# Side-chain recognition of an M67 family metallopeptidase by a minibinder

The target is an M67 family metallopeptidase from Metabacillus.

Target sequence: MEINEKLFFTEYCLKEIINHGVKYLPNEVCGILSGTNNCIQSVWKLKNELNSDRRFYVGKGVVKCTLKLIEQRGHEVLGIYHSHPATSPIPSTSDIINHPDPNVKMIIISYKKITPVVKCFKIHNQQFKEILFLVKQ

Starting binder sequence: MSELIRYLREQLRRLQQMTDIEEIRDLAYTIIVIILFMLPDDEYAEGIEILREVLRFAERAKRTFNFSAIQRIELYFLMWFIEGAIRFLKRRMQ

This is the structural model for those sequences.
């Protein structure tokens, strides 16, 4: 069942999302992951355009512009990610309900433990299932 | 009560009549920005209620309208930011 649907990260991209989350603790971060052939090859950080005390503000049109850049690179959107600075790497009810599409994976980076934990999920019909991922050089 | 809250409530009513994703995004962002940057602290409770209404509308719009996959990703991050704004205002009220 999982044989031809494995998700891959380049080592660089995995390190990038972990580092993004660490840099802005205790605030949440988010972004978009793109690539080809189920391999995440680019990280698109959705930065707070204000000072750090307003971490959740992203300028109007930034998401749309990012999606256009992904298309121009010849990539597809493979995932969306956000961090859990203090909670486990499990999707919230909001995460599940609001998820855009089952072909887009949800990636959560938890900093609840000293060592960050990254998990990937397929979200479909308001249910979630953890998906294993592999790291490519 | 305040002029700003009355203005925001009017914009919320306009938002709830919209069907186009570009218009929804633009007006929702305007409401969020005014609440985050212009609303005085003593009106944060009303600001939170308005943001909850924007969030409920966005959730209904996602289910009701035939948005593309890309449009649904835009809406996901809009909802994520609204939830973040609510949490921010709640922290500032303590």
């Amino acid at each position: 069942m999982e044989i031809n649907e494995k998700l891959f990260f380049t080592e660089y991209c995995l390190k990038e999302i972990i580092n993004h989350g660490v840099k802005y603790l205790p605030n949440e971060v988010c972004g978009i992951l793109s690539g080809t052939n189920n391999c995440i090859q680019s990280v698109w950080k959705l930065k707070n355009e204000l000072n750090s005390d307003r971490r959740f503000y992203v300028g109007k049109g930034v998401v749309k512009c990012t999606l256009k850049l992904i298309e121009q690179r010849g990539h597809e959107v493979l995932g969306i990610y956000h961090s859990h600075p203090a909670t486990s790497p499990i999707p919230s009810t909001s995460d599940i309900i609001n998820h855009p599409d089952p072909n887009v994976k949800m990636i959560i980076i938890s900093y609840k433990k000293i060592t960050p934990v990254v998990k990937c999920f397929k979200i479909h019909n308001q249910q979630f299932k953890e998906i294993l991922f592999l790291v490519k050089q | 009560m305040s002029e700003l809250i009355r203005y925001l409530r009017e914009q919320l009513r306009r938002l709830q009549q919209m069907t186009d994703i570009e218009e929804i995004r633009d007006l929702a962002y305007t409401i969020i920005v005014i609440i985050l940057f212009m609303l005085p602290d003593d009106e944060y409770a009303e600001g939170i209620e308005i943001l909850r209404e924007v969030l409920r509308f966005a959730e209904r719009a996602k289910r009701t309208f035939n948005f593309s996959a890309i449009q649904r990703i835009e809406l996901y991050f809009l909802m994520w930011f609204i939830e973040g704004a609510i949490r921010f205002l709640k922290r500032r009220m303590q």

All structures and binding effects described here are computational predictions, not laboratory measurements.

## I73->V + F88->Y

Replacing binder residues I73 and F88 in helix 4 leaves predicted affinity about the same. The shorter valine holds target P100 but no longer reaches L67 or V77, while tyrosine gives up a marginal contact with target D53 and R54. These losses appear affordable, and the starting design remains the parent sequence.

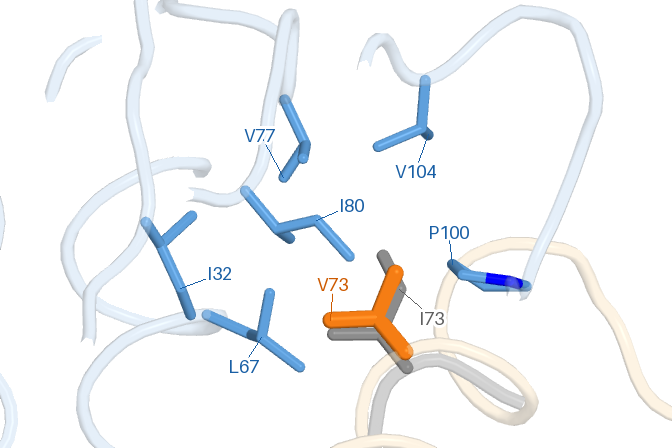
I73->V beside target L67, V77 and P100, with the old side chain gray, the new one orange and target residues blue. These views use one predicted model apiece and draw its polar contacts as dashes; the description keeps to bonds found in a majority of the models.

## L36->V + E74->M

This mutant is predicted to be tolerated, without displacing the parent sequence. In helix 2, V36 rests against target R54 and F56, where leucine only grazed F56. M74 loses target V63 but still lies along K64, suggesting that a long neutral chain can substitute for glutamate.

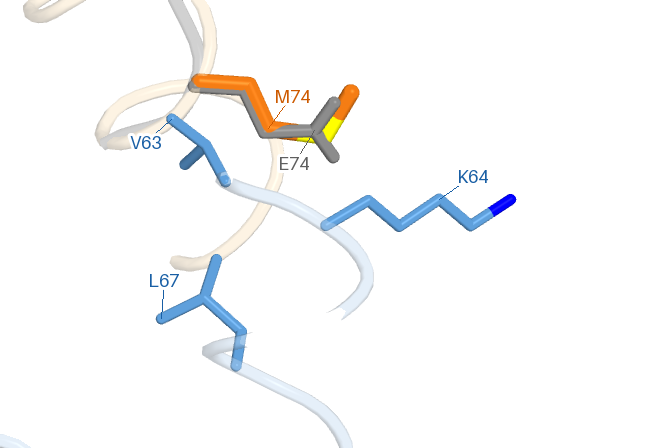
E74->M with target V63, K64 and L67.

## E59->Q + W80->M

Computed binding goes up, and this mutant becomes the parent sequence. In helix 3, E59 scarcely reached target N98; glutamine, whose amide can donate as well as accept, hydrogen-bonds to it and contacts I97. M80 retains target C30 and H82 while releasing E28 and V29, and binder E83 gains a bond to N98. The improved polar pairing may explain the gain, but neither replacement is tested alone.

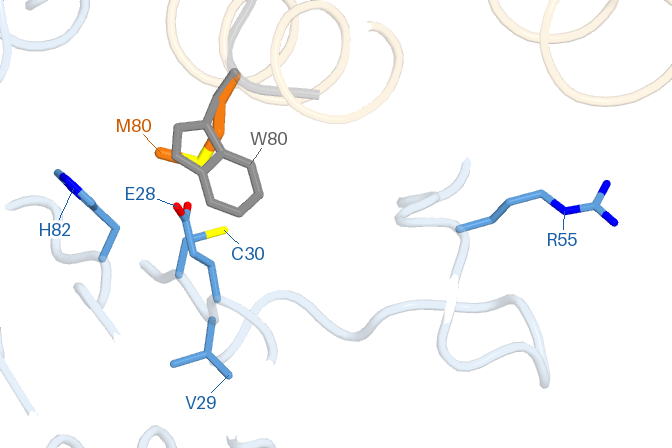
W80->M among target E28, V29, C30 and H82.

## E74->L + F77->Q

The pair is predicted to be severely damaging and is discarded. No reliable bound arrangement emerges, so new contacts cannot be assigned. In the parent sequence, E74 lies against target K64, and F77 fills a hydrophobic pocket of target C30, I32, L46, V63 and I80. Burying a polar amide there is a plausible cause.

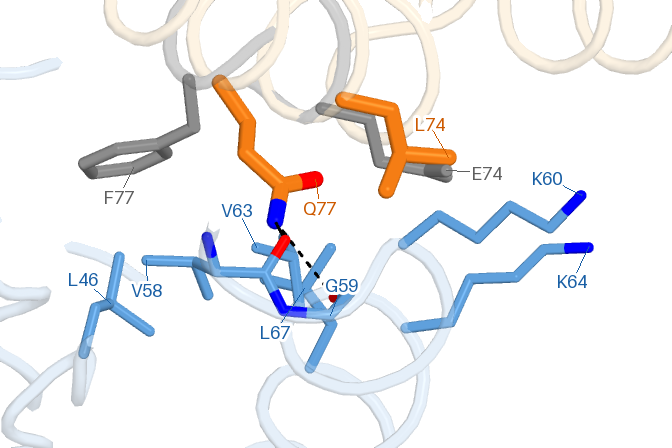
F77->Q + E74->L near target L46, V63, K64 and L67.

## Y29->N + R87->Q

Predicted affinity is lower, so the parent sequence stays. Binder Y29 covers target Y57, G59 and K60 and hydrogen-bonds to the V58 backbone; asparagine offers only a bond to Y57. Neutral Q87 forfeits the salt bridge to target E28 and merely brushes R55. Either loss could matter.

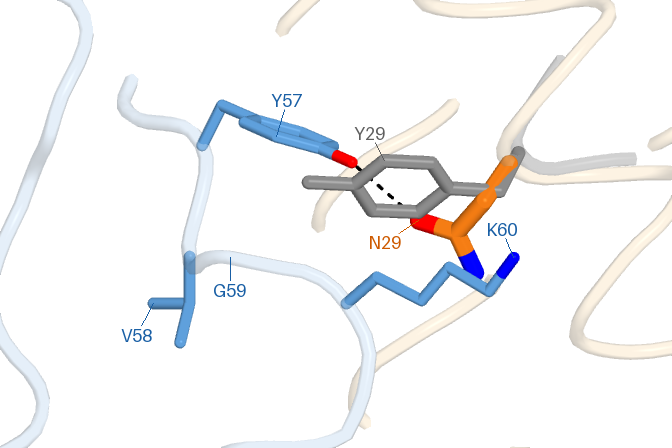
Y29->N beside target Y57, V58, G59 and K60.

## R72->Y + Y76->Q

Computed binding falls sharply, and the mutant, which has no dependable docked position, is dropped. Binder R72 had bonded to the target P100 backbone and paired with D101, while Y76 lay against target I80, N98, H99, P100 and M106. Removing both the charge and the broad ring probably leaves this loop poorly held.

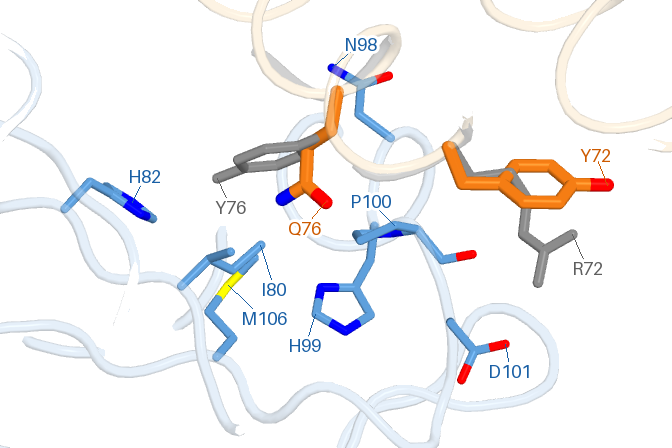
Y76->Q + R72->Y, overlaid on the parent sequence's pose, with target I80, N98, P100, D101 and M106.

## Y76->K + E83->D

These replacements are predicted to be harmful and are not kept. Of the tyrosine's partners, K76 retains only target P100. Aspartate, one carbon shorter than glutamate, loses the hydrogen bonds to target S94 and N98. New contacts elsewhere, including a salt bridge from binder D26 to target K60, apparently do not compensate.

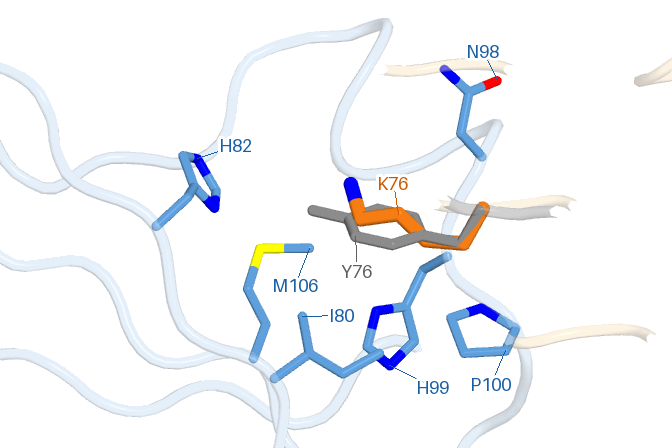
Y76->K with target I80, N98, H99, P100 and M106.

## N66->D + M79->R

Predicted affinity is much lower, and the parent sequence stands. Binder loop position 66 has no lasting target contact in either form. R79 keeps methionine's contact with target N98 and adds a hydrogen bond to S94 and a salt bridge to D95. However, binder Q59 loses target I97 and N98, and E74 loses K64, so arginine may unsettle the surrounding fit.

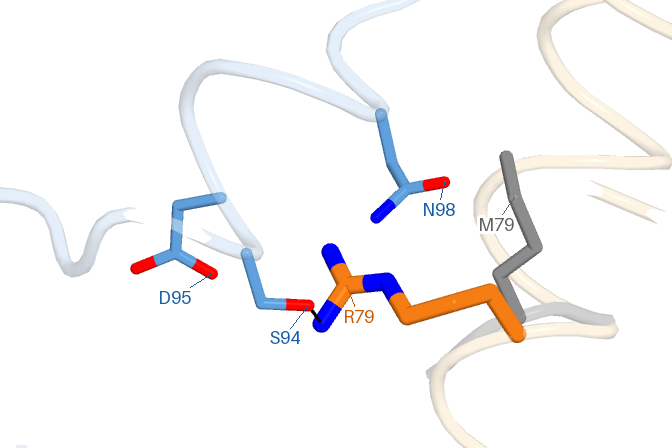
M79->R facing target S94, D95 and N98.

## F37->L + L55->Q

Computed binding goes down, and neither replacement is retained. The binder's F37 ring reaches target L50, R55 and Y57, whereas leucine holds none of them. Binder position 55 stays off the interface, making lost packing the simpler explanation, although an effect on the binder's fold is possible.

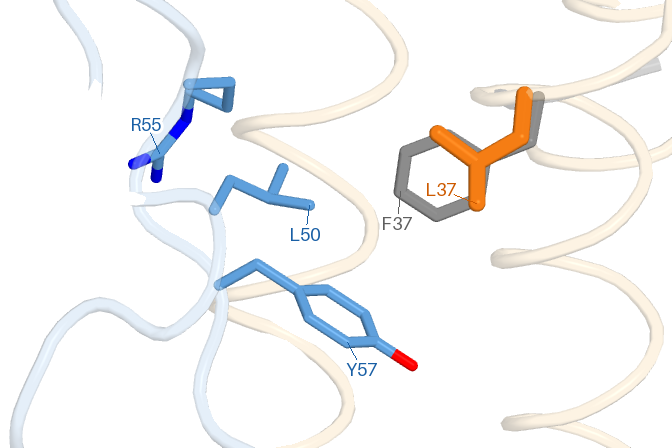
F37->L near target L50, R55 and Y57.

## M80->F + F88->Y

The combination is predicted to be harmless but no advance, so the parent sequence is unchanged. F80 meets target C30 and H82 just as methionine does, suggesting room for either hydrophobic shape. Y88 keeps target R55 and releases R54.

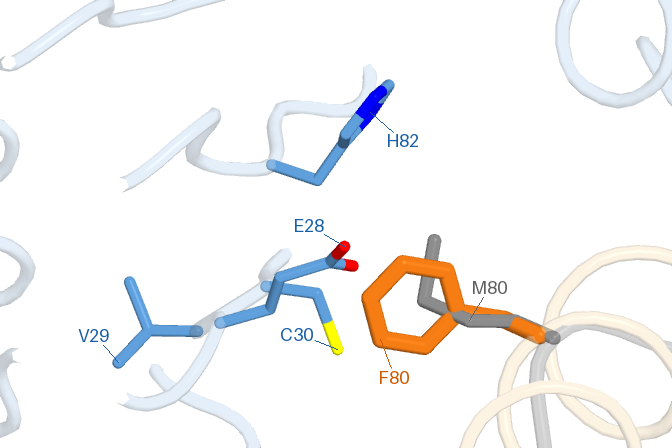
M80->F beside target C30 and H82.

## Y29->F + F77->V

A large drop in computed binding rules out this mutant. F29 preserves the ring contacts but lacks the hydroxyl that bonds to the target V58 backbone. Binder V77 reaches only target L46 and V63, abandoning C30, I32 and I80. Hydrophobic character without sufficient bulk seems inadequate for this pocket, though the lost bond may contribute.

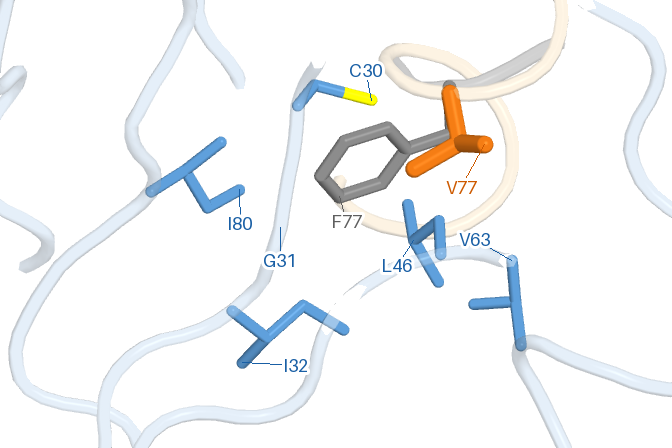
F77->V among target C30, I32, L46, V63 and I80.

## G47->A + M79->R

This pair is predicted to be strongly harmful and is set aside. Binder position 47 makes no steady target contact before or after. R79 again bonds to target S94 and D95, while binder E83 loses N98 and F37 loses R55. Two large declines with different noncontacting partners implicate the arginine, despite its attractive new bonds.

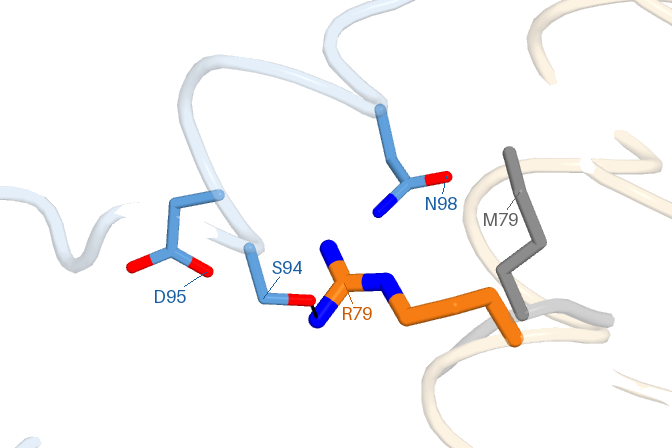
M79->R with target S94, D95 and N98.

## D26->L + E74->S

Predicted affinity is far lower than for the parent sequence, which is retained. L26 settles against target K60 but cannot pair with its charge. The small S74 loses target K64 and only skims V63 and L67. Since methionine was tolerated at 74, lost reach may matter more there than lost charge.

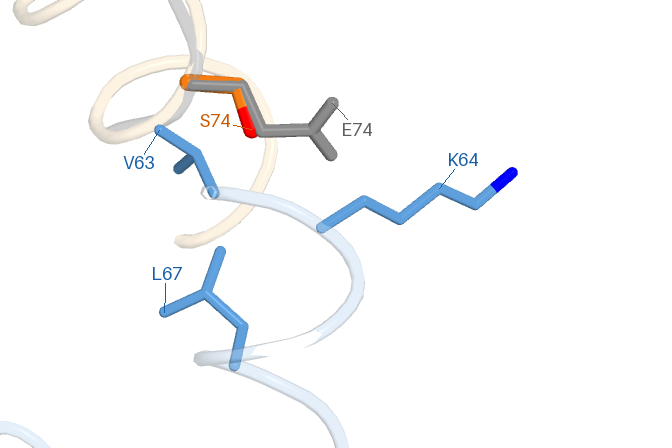
E74->S near target V63, K64 and L67.

## K62->Y + M79->S

Computed binding goes down steeply, and the mutant is not adopted. Y62 shifts lysine's backbone hydrogen bonds from target I97 and H99 to H99 and P100. S79 still touches target N98, but with little nonpolar surface, and binder E83 loses its bond to that residue. The target loop may need both original side chains.

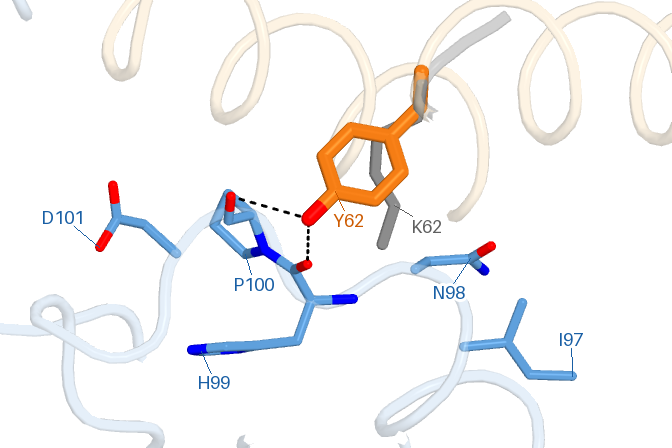
K62->Y along target I97, N98, H99 and P100.

## I73->Y + F81->L

The two replacements are predicted to be damaging and are left behind. Y73 adds target I80 to isoleucine's contacts, and L81 keeps target F56 and Y57. Meanwhile, binder E22 loses its salt bridge to target K64, and R72 its packing against P100. The bulky tyrosine may displace its neighbors, but the contacts give no clear answer.

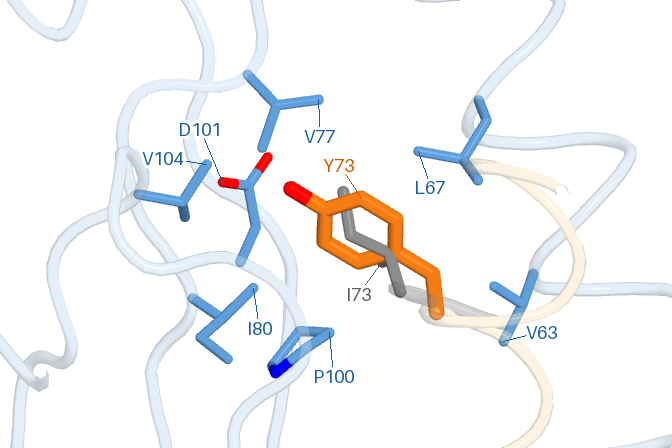
I73->Y among target L67, V77, I80 and P100.

## R72->E + E74->R

With both charges reversed, predicted affinity is much lower, and the parent sequence is kept. E72 bonds to the target D101 backbone but replaces a salt bridge with an acid facing an acid. R74 lies against target L67 and the positively charged K64. Repulsion at either site could outweigh the packing that remains.

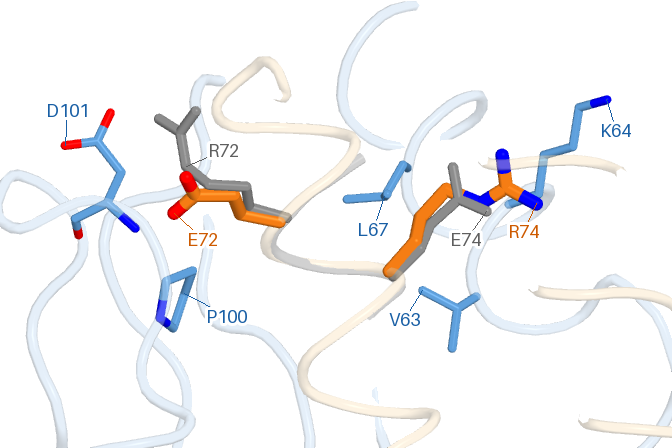
E74->R + R72->E with target K64, L67, P100 and D101.

## Y29->F + E74->D

Computed binding declines, so this mutant is passed over. F29 now holds only target K60, without the V58 backbone bond. D74 preserves the negative charge but touches target V63 instead of K64, again suggesting that length matters. Binder R87 also loses its salt bridge to target E28.

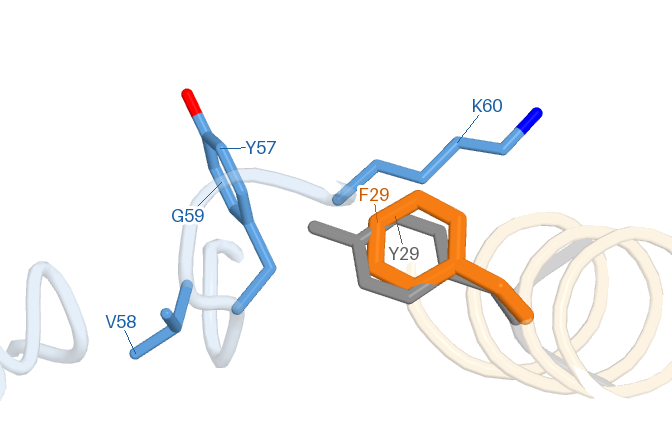
Y29->F alongside target Y57, V58, G59 and K60.

## F81->I + A85->E

This mutant is predicted to be advantageous and becomes the parent sequence. Branched I81 retains target F56 and Y57 and adds V58. Where alanine made no lasting contact, E85 forms a salt bridge with target R55. Binder L36 also gains target L50 and Y57. Better packing and charge pairing may both contribute.

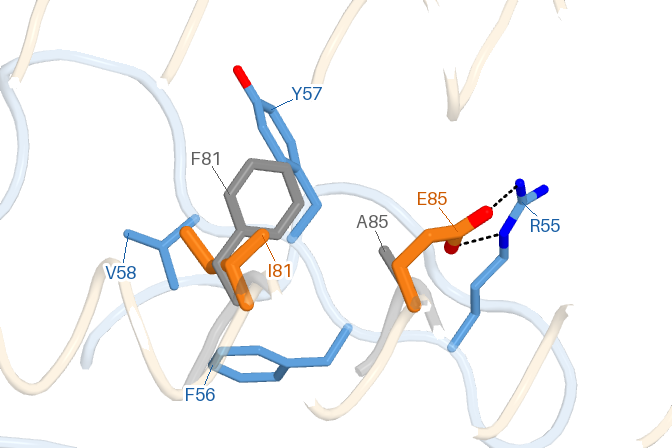
F81->I + A85->E against target R55, F56, Y57 and V58.

## The resulting binder

The best design carries E59->Q + W80->M + F81->I + A85->E. Its predicted affinity is much higher than that of the starting design, and its interface is modelled with confidence.

Final sequence: MSELIRYLREQLRRLQQMTDIEEIRDLAYTIIVIILFMLPDDEYAEGIEILREVLRFAQRAKRTFNFSAIQRIELYFLMMIIEGEIRFLKRRMQ

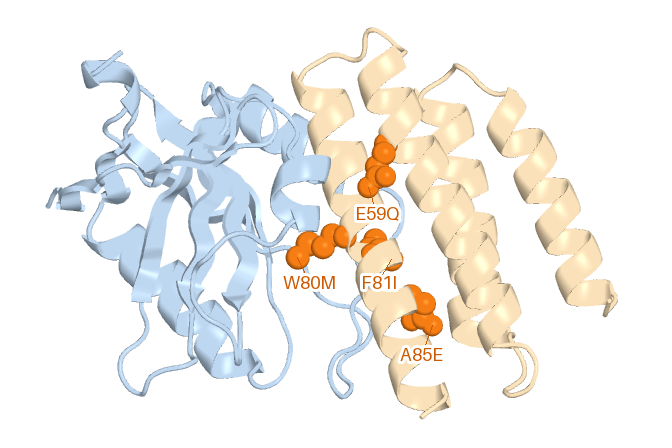
The final complex, with the target pale blue, the binder pale orange and side chains that differ from the start as orange spheres.

## What the target asks of a binder

The predictions, all drawn from paired replacements, favor a hydrophobic center on binder helix 4. It needs a large nonpolar ring at 77 for the pocket around target I32 and L46, and tyrosine at 76 against target P100 and M106. Methionine or phenylalanine suits binder position 80, isoleucine suits 81, and a modest branched chain suits 73. On helix 2, Y29 supplies both packing and a hydrogen bond to the target backbone, while F37 reaches target L50.

Around this center, the predictions favor polar groups with the reach to meet their partners. Binder R72, E85 and R87 pair with target D101, R55 and E28, respectively. Binder Q59, K62 and E83 hydrogen-bond to the target's S94 to H99 stretch, with M79 resting on N98. Position 74 does best with a long acidic or neutral chain beside target K64.

The models argue against small or polar residues at binder position 77, loss of the ring at 76, shortening at 74 or 83, charge reversal at 72 and 74, and arginine at 79, where an added salt bridge accompanies much weaker predicted binding.